Side-chain changes in a minibinder for cytochrome b pre-mRNA-processing protein 3

The target was cytochrome b pre-mRNA-processing protein 3 from Alphaproteobacteria, or possibly one domain of it: MLARLFSLFQNKDQAYAVYGKLVGQARNPVFYQDFGVADDIDGRFDMILLHLFIVDRRFEKEGKVAEKVRRQIQEALISDMDRSLREMGVGDMSVGKEVKKMGAAWFGRVKAYSAAVKADAPKPDLAAAIAKNIYKGAETPFAGQMADYALEALQKLASYTFEEMVASEFEFPDIKVEAK

The starting design was a 74-residue minibinder: MTDEEVKEFLKKAYKEFNEFKNNPDSEESIEEIFQAVWRVVTENVDKLSEETLEIFMDLFISMLDKLKIIRKKR

Predicted structure:
Amino acid sequence: MLARLFSLFQNKDQAYAVYGKLVGQARNPVFYQDFGVADDIDGRFDMILLHLFIVDRRFEKEGKVAEKVRRQIQEALISDMDRSLREMGVGDMSVGKEVKKMGAAWFGRVKAYSAAVKADAPKPDLAAAIAKNIYKGAETPFAGQMADYALEALQKLASYTFEEMVASEFEFPDIKVEAK
Amino acid sequence: MTDEEVKEFLKKAYKEFNEFKNNPDSEESIEEIFQAVWRVVTENVDKLSEETLEIFMDLFISMLDKLKIIRKKR
Repeated sequence: MLARLFSLFQNKDQAYAVYGKLVGQARNPVFYQDFGVADDIDGRFDMILLHLFIVDRRFEKEGKVAEKVRRQIQEALISDMDRSLREMGVGDMSVGKEVKKMGAAWFGRVKAYSAAVKADAPKPDLAAAIAKNIYKGAETPFAGQMADYALEALQKLASYTFEEMVASEFEFPDIKVEAK
Repeated sequence: MTDEEVKEFLKKAYKEFNEFKNNPDSEESIEEIFQAVWRVVTENVDKLSEETLEIFMDLFISMLDKLKIIRKKR
């Protein structure tokens, strides 16, 4: 009974903690050192969006009970982008335009990655979407390796309960580096 | 919902938001609009044009500003 009331009064702190956790994973140096992701603002953003997709898809399976936390995690993304641009010295008039572009990029990634993981053979489609979005269309074995990681992460997150997910009591899989 | 139906929904939601944003006690009502808007866009994202997503992002940012989650130019 009290636990249900706490759920009703849950604030954005839990969603922000989940967001912080996925960003922490997206910043793992292995992606930039061993997976060929560009270690610049764009590459870091691309990795945040991939991990946001993984987390969002896990919550999507919960249906309506997760709608608020899903929205609040996306609020955290937008808030993070807004703050980051201002810290870089982007003027107030330009921040709004850039944040809109970043939000649109997120929804574009949702379309691409969702279509891929729903396919009969998800890995080829997901690797193609990853190559386009993270590797800028370049042919690279890293896109396939990243797809394997993302699919493993999707599977691992499915093993946690909704309560464990909301409480940030989940772990992403180890990042496996393969010879080319 | 179709892209045009979502666009029309967003325009109505924007009008409703504007009616509440000047009311100091409206935070819960704005939160409810926010949740409804987010759900409609998310459920129909595959169908949405770039124009509809831009309308959504304008509304989304305005609601975040009113809820003090981000800082628009003030």

The site was a helical surface of the target. One stretch was largely charged or polar, with E67, R70, R71, Q74 and E75 leading to I78, while another presented V99, K100, G103, F107 and K111. The binder met them with its second and third helices. All structures and outcomes here were computed, with each verdict resting on a modelled interface and none on an experiment. Every change was made in the binder, and each mutant was compared with the parent sequence, meaning the best design up to that point.

The mutant D46E+R71F underperformed in silico. On helix 2, D46 had only grazed the target's K111, and the longer glutamate formed a salt bridge with its K118. Phenylalanine at binder position 71 removed a positive charge near the target's R86 and kept the backbone hydrogen bond to it. Both looked favorable, but binder V41 lost the target's F107 and I61 lost its K100, which may have outweighed them.

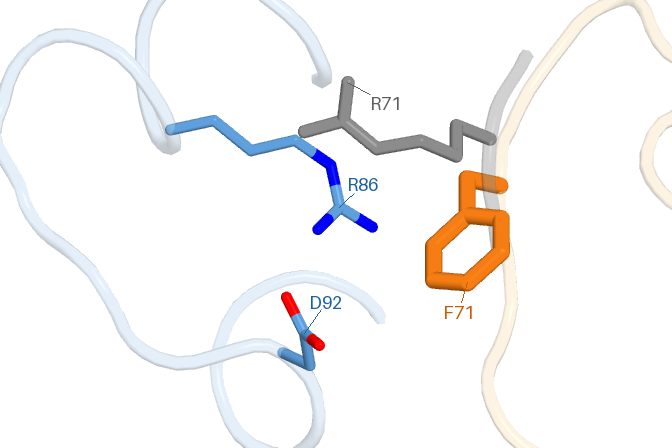
R71F near the target's R86 and D92, with the old side chain in gray, the new one in orange and target residues in blue. Throughout, dashed lines are the polar contacts of just the one model drawn; the text goes by what most predictions agree on, which may be fewer bonds.

For W38F+I61A, predicted binding was reduced. W38 on helix 2 had lain against the target's E67, R70, R71 and Q74, and hydrogen-bonded to Q74. Phenylalanine, smaller and without the indole NH, lost that bond and the contact with E67. On helix 3, alanine could not reach the target's V99 and K100 as I61 had. Either loss could have been responsible.

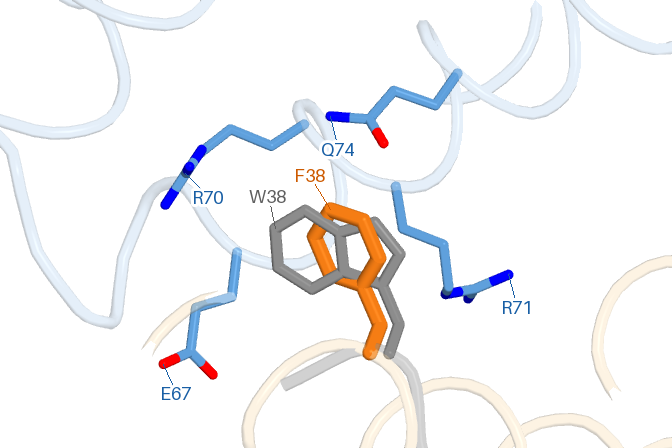
W38F with the target's E67, R70, R71 and Q74.

The predicted effect of V45Y was negative. The valine on helix 2 had touched the target's F107, whereas tyrosine lay against V110 and K111 and hydrogen-bonded to S114. Meanwhile, binder W38 lost its hydrogen bond to the target's Q74 and its contact with E67. The large ring may have made its own contacts at the expense of others along the helix.

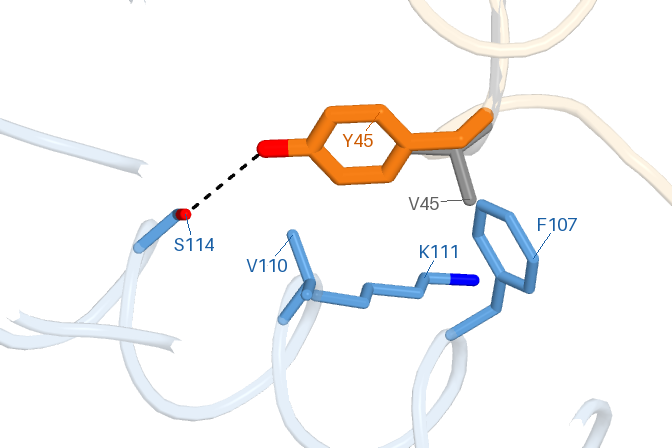
V45Y with the target's F107, V110, K111 and S114.

E31M also underperformed in silico. The glutamate on helix 2 had formed a salt bridge with the target's R71, which the uncharged methionine only brushed. Binder Q35 lost its hydrogen bond to the same arginine, suggesting that this part of the site preferred polar partners.

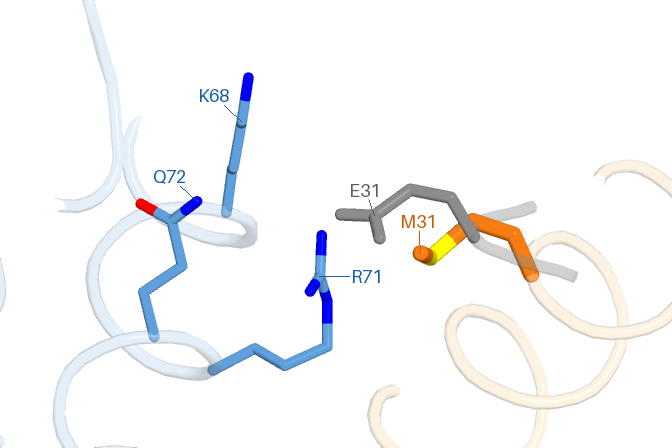
E31M with the target's K68, R71 and Q72.

With L53F, predicted binding was essentially unchanged. The ring on helix 3 kept leucine's contact with the target's F107 and added A104. However, binder V41 lost F107 and L64 lost the target's E75, so gains and losses may have cancelled.

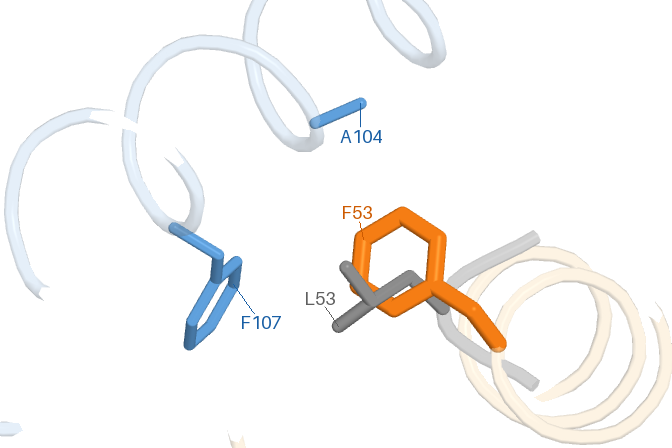
L53F with the target's A104 and F107.

V41Y+R71Q had a negative predicted effect. Tyrosine touched the target's F107 as valine had, but binder V45 and L53 both lost that ring, and W38 lost its hydrogen bond to the target's Q74. Glutamine at binder position 71 gave up the backbone hydrogen bond to the target's R86. Crowding by the tyrosine was a plausible cause, though the changes were not separated.

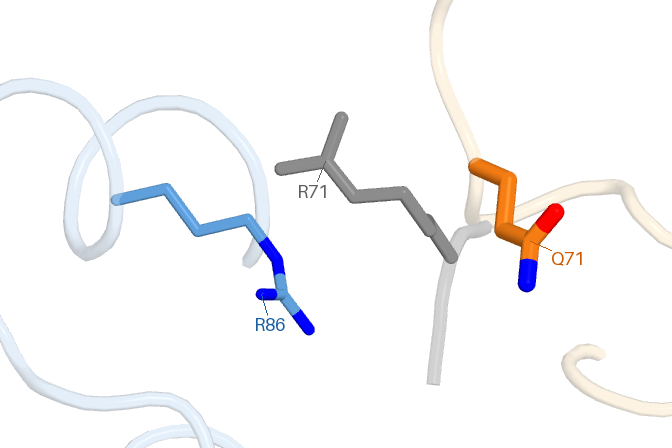
R71Q with the target's R86.

F56A outperformed the parent sequence in silico. F56 on helix 3 had rested against the target's F107, and alanine made no lasting contact. Binder M57 now reached F107 instead, while Q35 settled against the target's R71. Removing a bulky ring may have let the neighboring side chains fit better. F56A was carried forward.

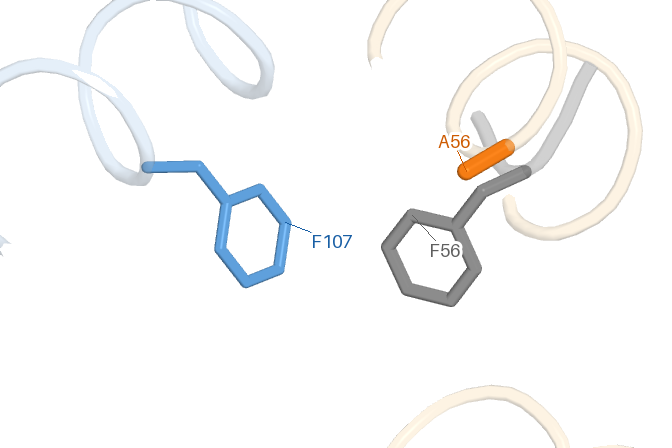
F56A with the target's F107.

D46G left predicted binding about where it was. In this parent sequence, position 46 held the target's K111 through a backbone hydrogen bond, which glycine made equally well. The carboxylate appeared dispensable in this pose, and the mutant was not adopted.

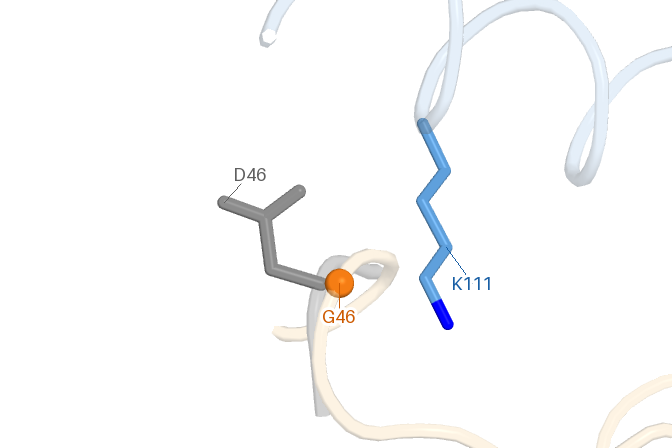
D46G with the target's K111.

Predicted binding was reduced for L59V+I69E. Position 59 on helix 3 had no lasting target contact with either side chain. I69 had leaned on the target's E75 and made a backbone hydrogen bond to its S79, and glutamate did neither. Binder I70 and R71 also lost their contacts with the target's D82 and R86, respectively. Repulsion from the acidic E75 may have loosened this end of the helix, although an effect of L59V could not be excluded.

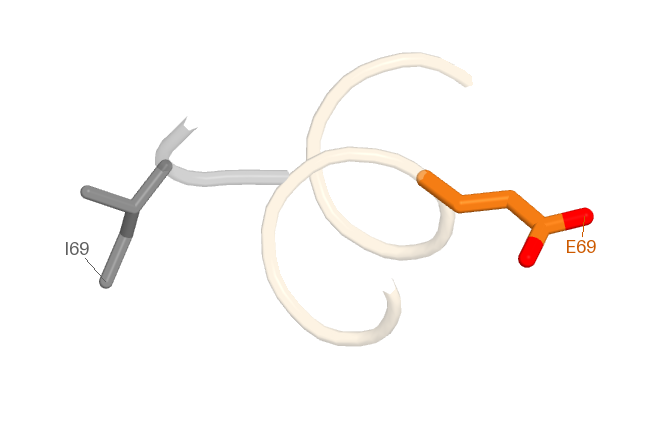
I69E, with the old binder laid onto the new pose and no target residue near enough to be drawn.

T42L underperformed in silico by a wide margin. The threonine on helix 2 had only skimmed the target's R70 and F107. Leucine made full contact with F107, while binder R39 lost the target's E67. These modest differences did not explain so large a decline.

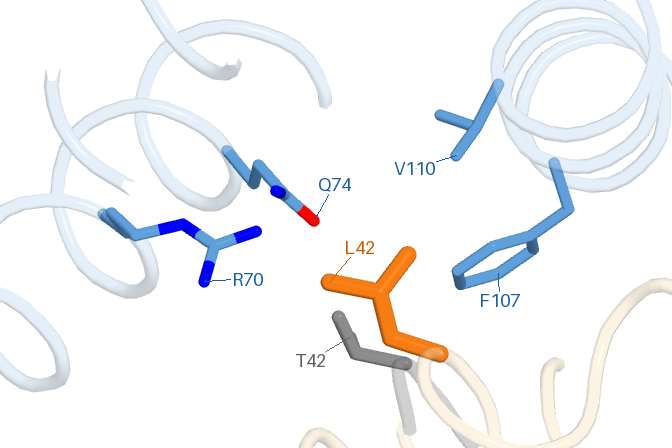
T42L with the target's R70, Q74, F107 and V110.

The predicted effect of F34S was neutral. The ring on helix 2 had lain against the target's R71, whereas serine scarcely reached R71 or E75. Contacts along helix 3 were both gained and lost. An aromatic group at position 34 seemed unnecessary, but the parent sequence was kept.

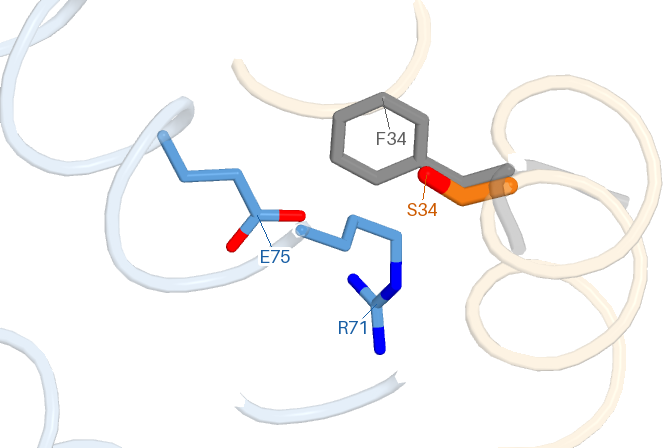
F34S with the target's R71 and E75.

F34W+Q35D+V41L performed much like the parent sequence in silico. Tryptophan spread over the target's R71, Q74, E75 and I78 and hydrogen-bonded to Q74. Aspartate replaced the hydrogen bonds of Q35 with a salt bridge to the target's R71, but put a negative charge near its E67. Leucine kept valine's contact with F107. The binder shifted, and its W38 left the target's E67, R70 and R71 while gaining W106, so one tryptophan may have gained at the other's expense.

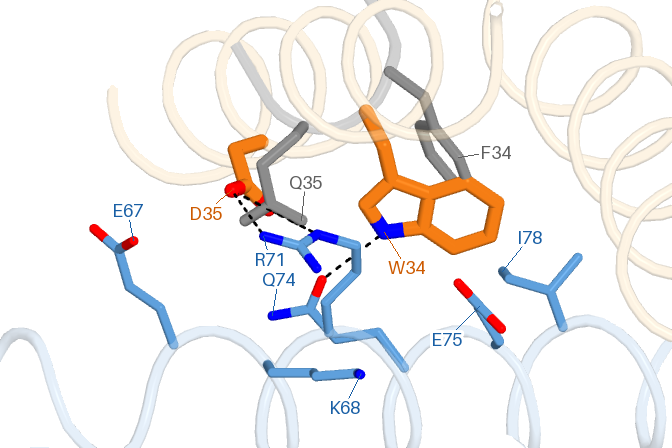
F34W and Q35D with the target's E67, K68, R71, Q74, E75 and I78.

For Q35H+L64K+I69V, predicted binding was again unchanged. Histidine, which like glutamine can donate and accept hydrogen bonds, engaged both E67 and R71 of the target. On helix 3, lysine kept the contact of L64 with the target's I78 but not with E75, and valine lost the contacts of I69 with E75 and S79. Any gain on one helix may have been offset on the other.

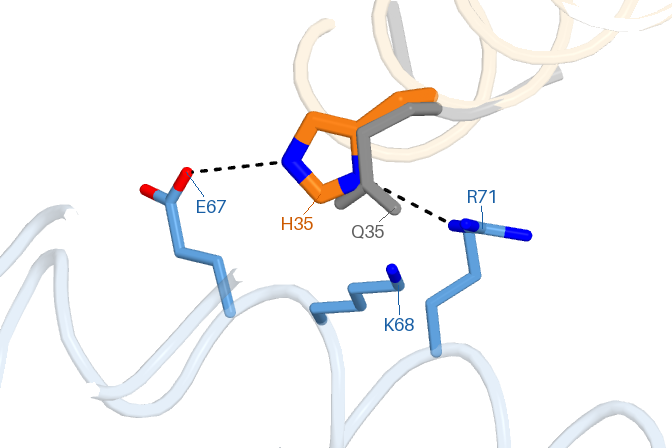
Q35H with the target's E67, K68 and R71.

Predicted binding was improved by M57A+L64M. M57 had touched the target's K100, G103 and F107, and alanine sat against G103, A104 and F107. A glycine leaves a flat patch on a helix, which a small side chain can approach closely. Methionine at 64 kept leucine's contacts with the target's E75 and I78. The binder moved, bringing V45 against the target's V110 and K111, while E31 lost its salt bridge and Q35 its hydrogen bonds. A closer nonpolar fit may have repaid those losses, though neither change was tested alone. Both were carried forward.

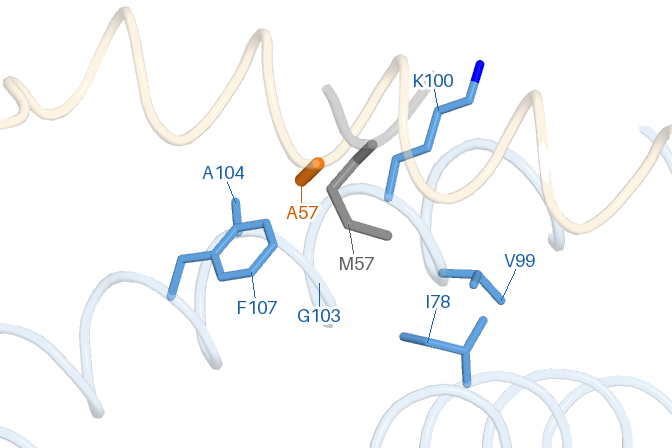
M57A with the target's I78, V99, K100, G103, A104 and F107.

F34T+F60I had a positive predicted effect. Threonine largely gave up the contacts of F34 with the target's R71 and E75. On helix 3, F60 had hardly reached the target's I78, whereas isoleucine met F107. Binder W38 moved away from the target's E67 and R70 to lie against E75 and I78, hydrogen-bonding to E75 instead of Q74. Removing the two rings may have opened this seat for the tryptophan. The pair joined the parent sequence.

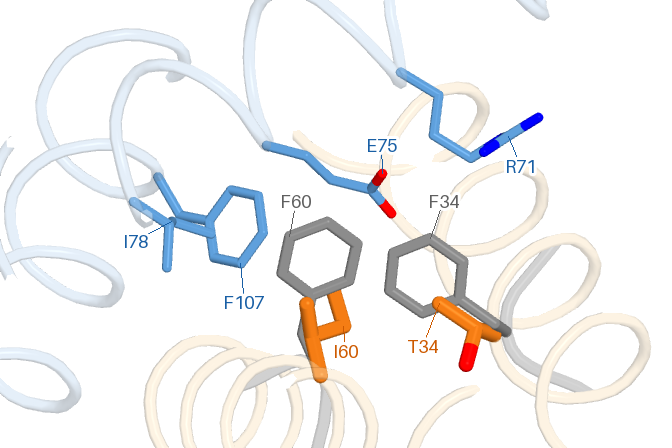
F34T and F60I with the target's R71, E75, I78 and F107.

T42L+D46G underperformed in silico. T42 had lightly touched the target's R70 and Q74, and leucine lay against the charged R70. By now, D46 made a hydrogen bond to the target's S114 and a salt bridge with its K118, and glycine lost both. A change that had been neutral earlier thus removed side-chain interactions here, although the leucine may have shared in the cost.

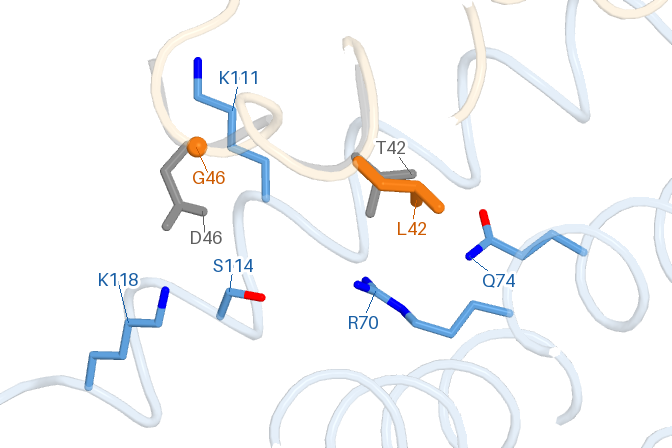
D46G and T42L with the target's R70, Q74, K111, S114 and K118.

V41T+T42L+L53F outperformed the parent sequence in silico. Threonine, similar in shape to valine, kept the contact with the target's F107. Leucine this time lay against F107 and V110, a nonpolar setting suited to it. F53 extended from F107 to the target's A104, G108 and K111, and binder E31 regained its salt bridge with the target's R71. On earlier parent sequences, T42L alone had been strongly unfavorable and L53F neutral, so the gain probably depended on the combination or on the room left by previous changes. All three were carried forward.

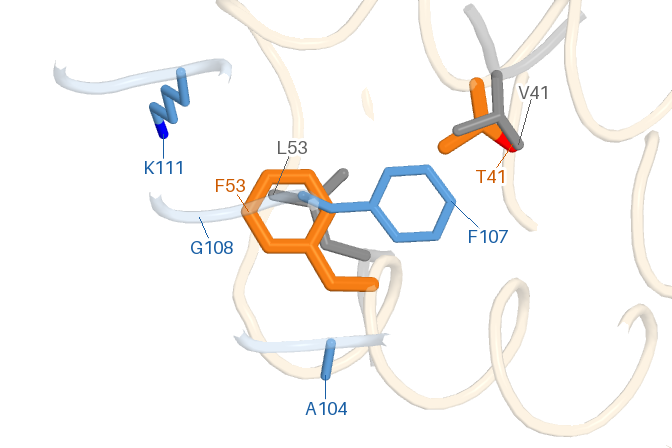
L53F and V41T with the target's A104, F107, G108 and K111.

I61K made no appreciable difference to predicted binding. Isoleucine had touched the target's I78, V99 and K100. Lysine kept V99 and formed a salt bridge with D82, but lost the other contacts and came near the positive R86. The new charge pair apparently did no more than offset these costs, and I61 was retained.

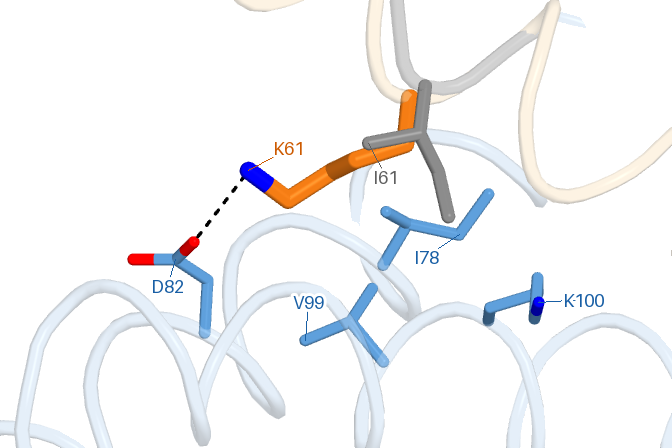
I61K with the target's I78, D82, V99 and K100.

The best design overall carried F34T+V41T+T42L+L53F+F56A+M57A+F60I+L64M. Its predicted binding was greatly improved over the starting design, and its interface was modelled with confidence.

Its sequence was: MTDEEVKEFLKKAYKEFNEFKNNPDSEESIEEITQAVWRVTLENVDKLSEETFEIAADLIISMMDKLKIIRKKR

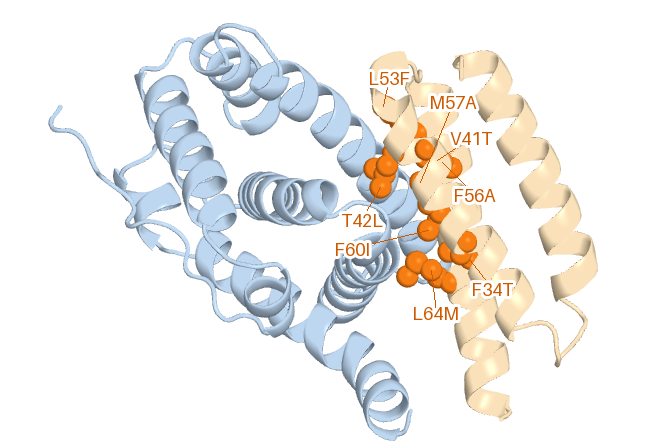
The whole final complex, with the target in pale blue, the binder in pale orange and the side chains that differed from the start as orange spheres.

The predictions favored a closely fitted, mostly nonpolar surface around the target's F107, supplied by binder T41, L42, F53 and I60, with V45 alongside against the target's V110 and K111. They favored alanine at binder position 56 and, opposite the target's G103, at 57. Binder W38 spanned the target's R71, Q74, E75, I78 and F107 and donated a hydrogen bond to E75, while the aliphatic I61 and M64 also covered the target's I78. At the edges, the preferred design paired binder E31 and Q35 with the target's R71, R39 with its E67, and D46 with its S114 and K118. Several of these residues arrived in groups or were never changed alone, so their individual worth remained uncertain.

The predictions argued against tyrosine at binder position 45, methionine at 31, and leucine at 42 without the accompanying changes. Less certainly, they disfavored tyrosine at 41, an acid at 69 and shrinking both 38 and 61. Large rings at 34, 56 and 60 proved dispensable, and added bulk or an extra salt bridge did not reliably improve predicted binding when neighboring contacts were lost.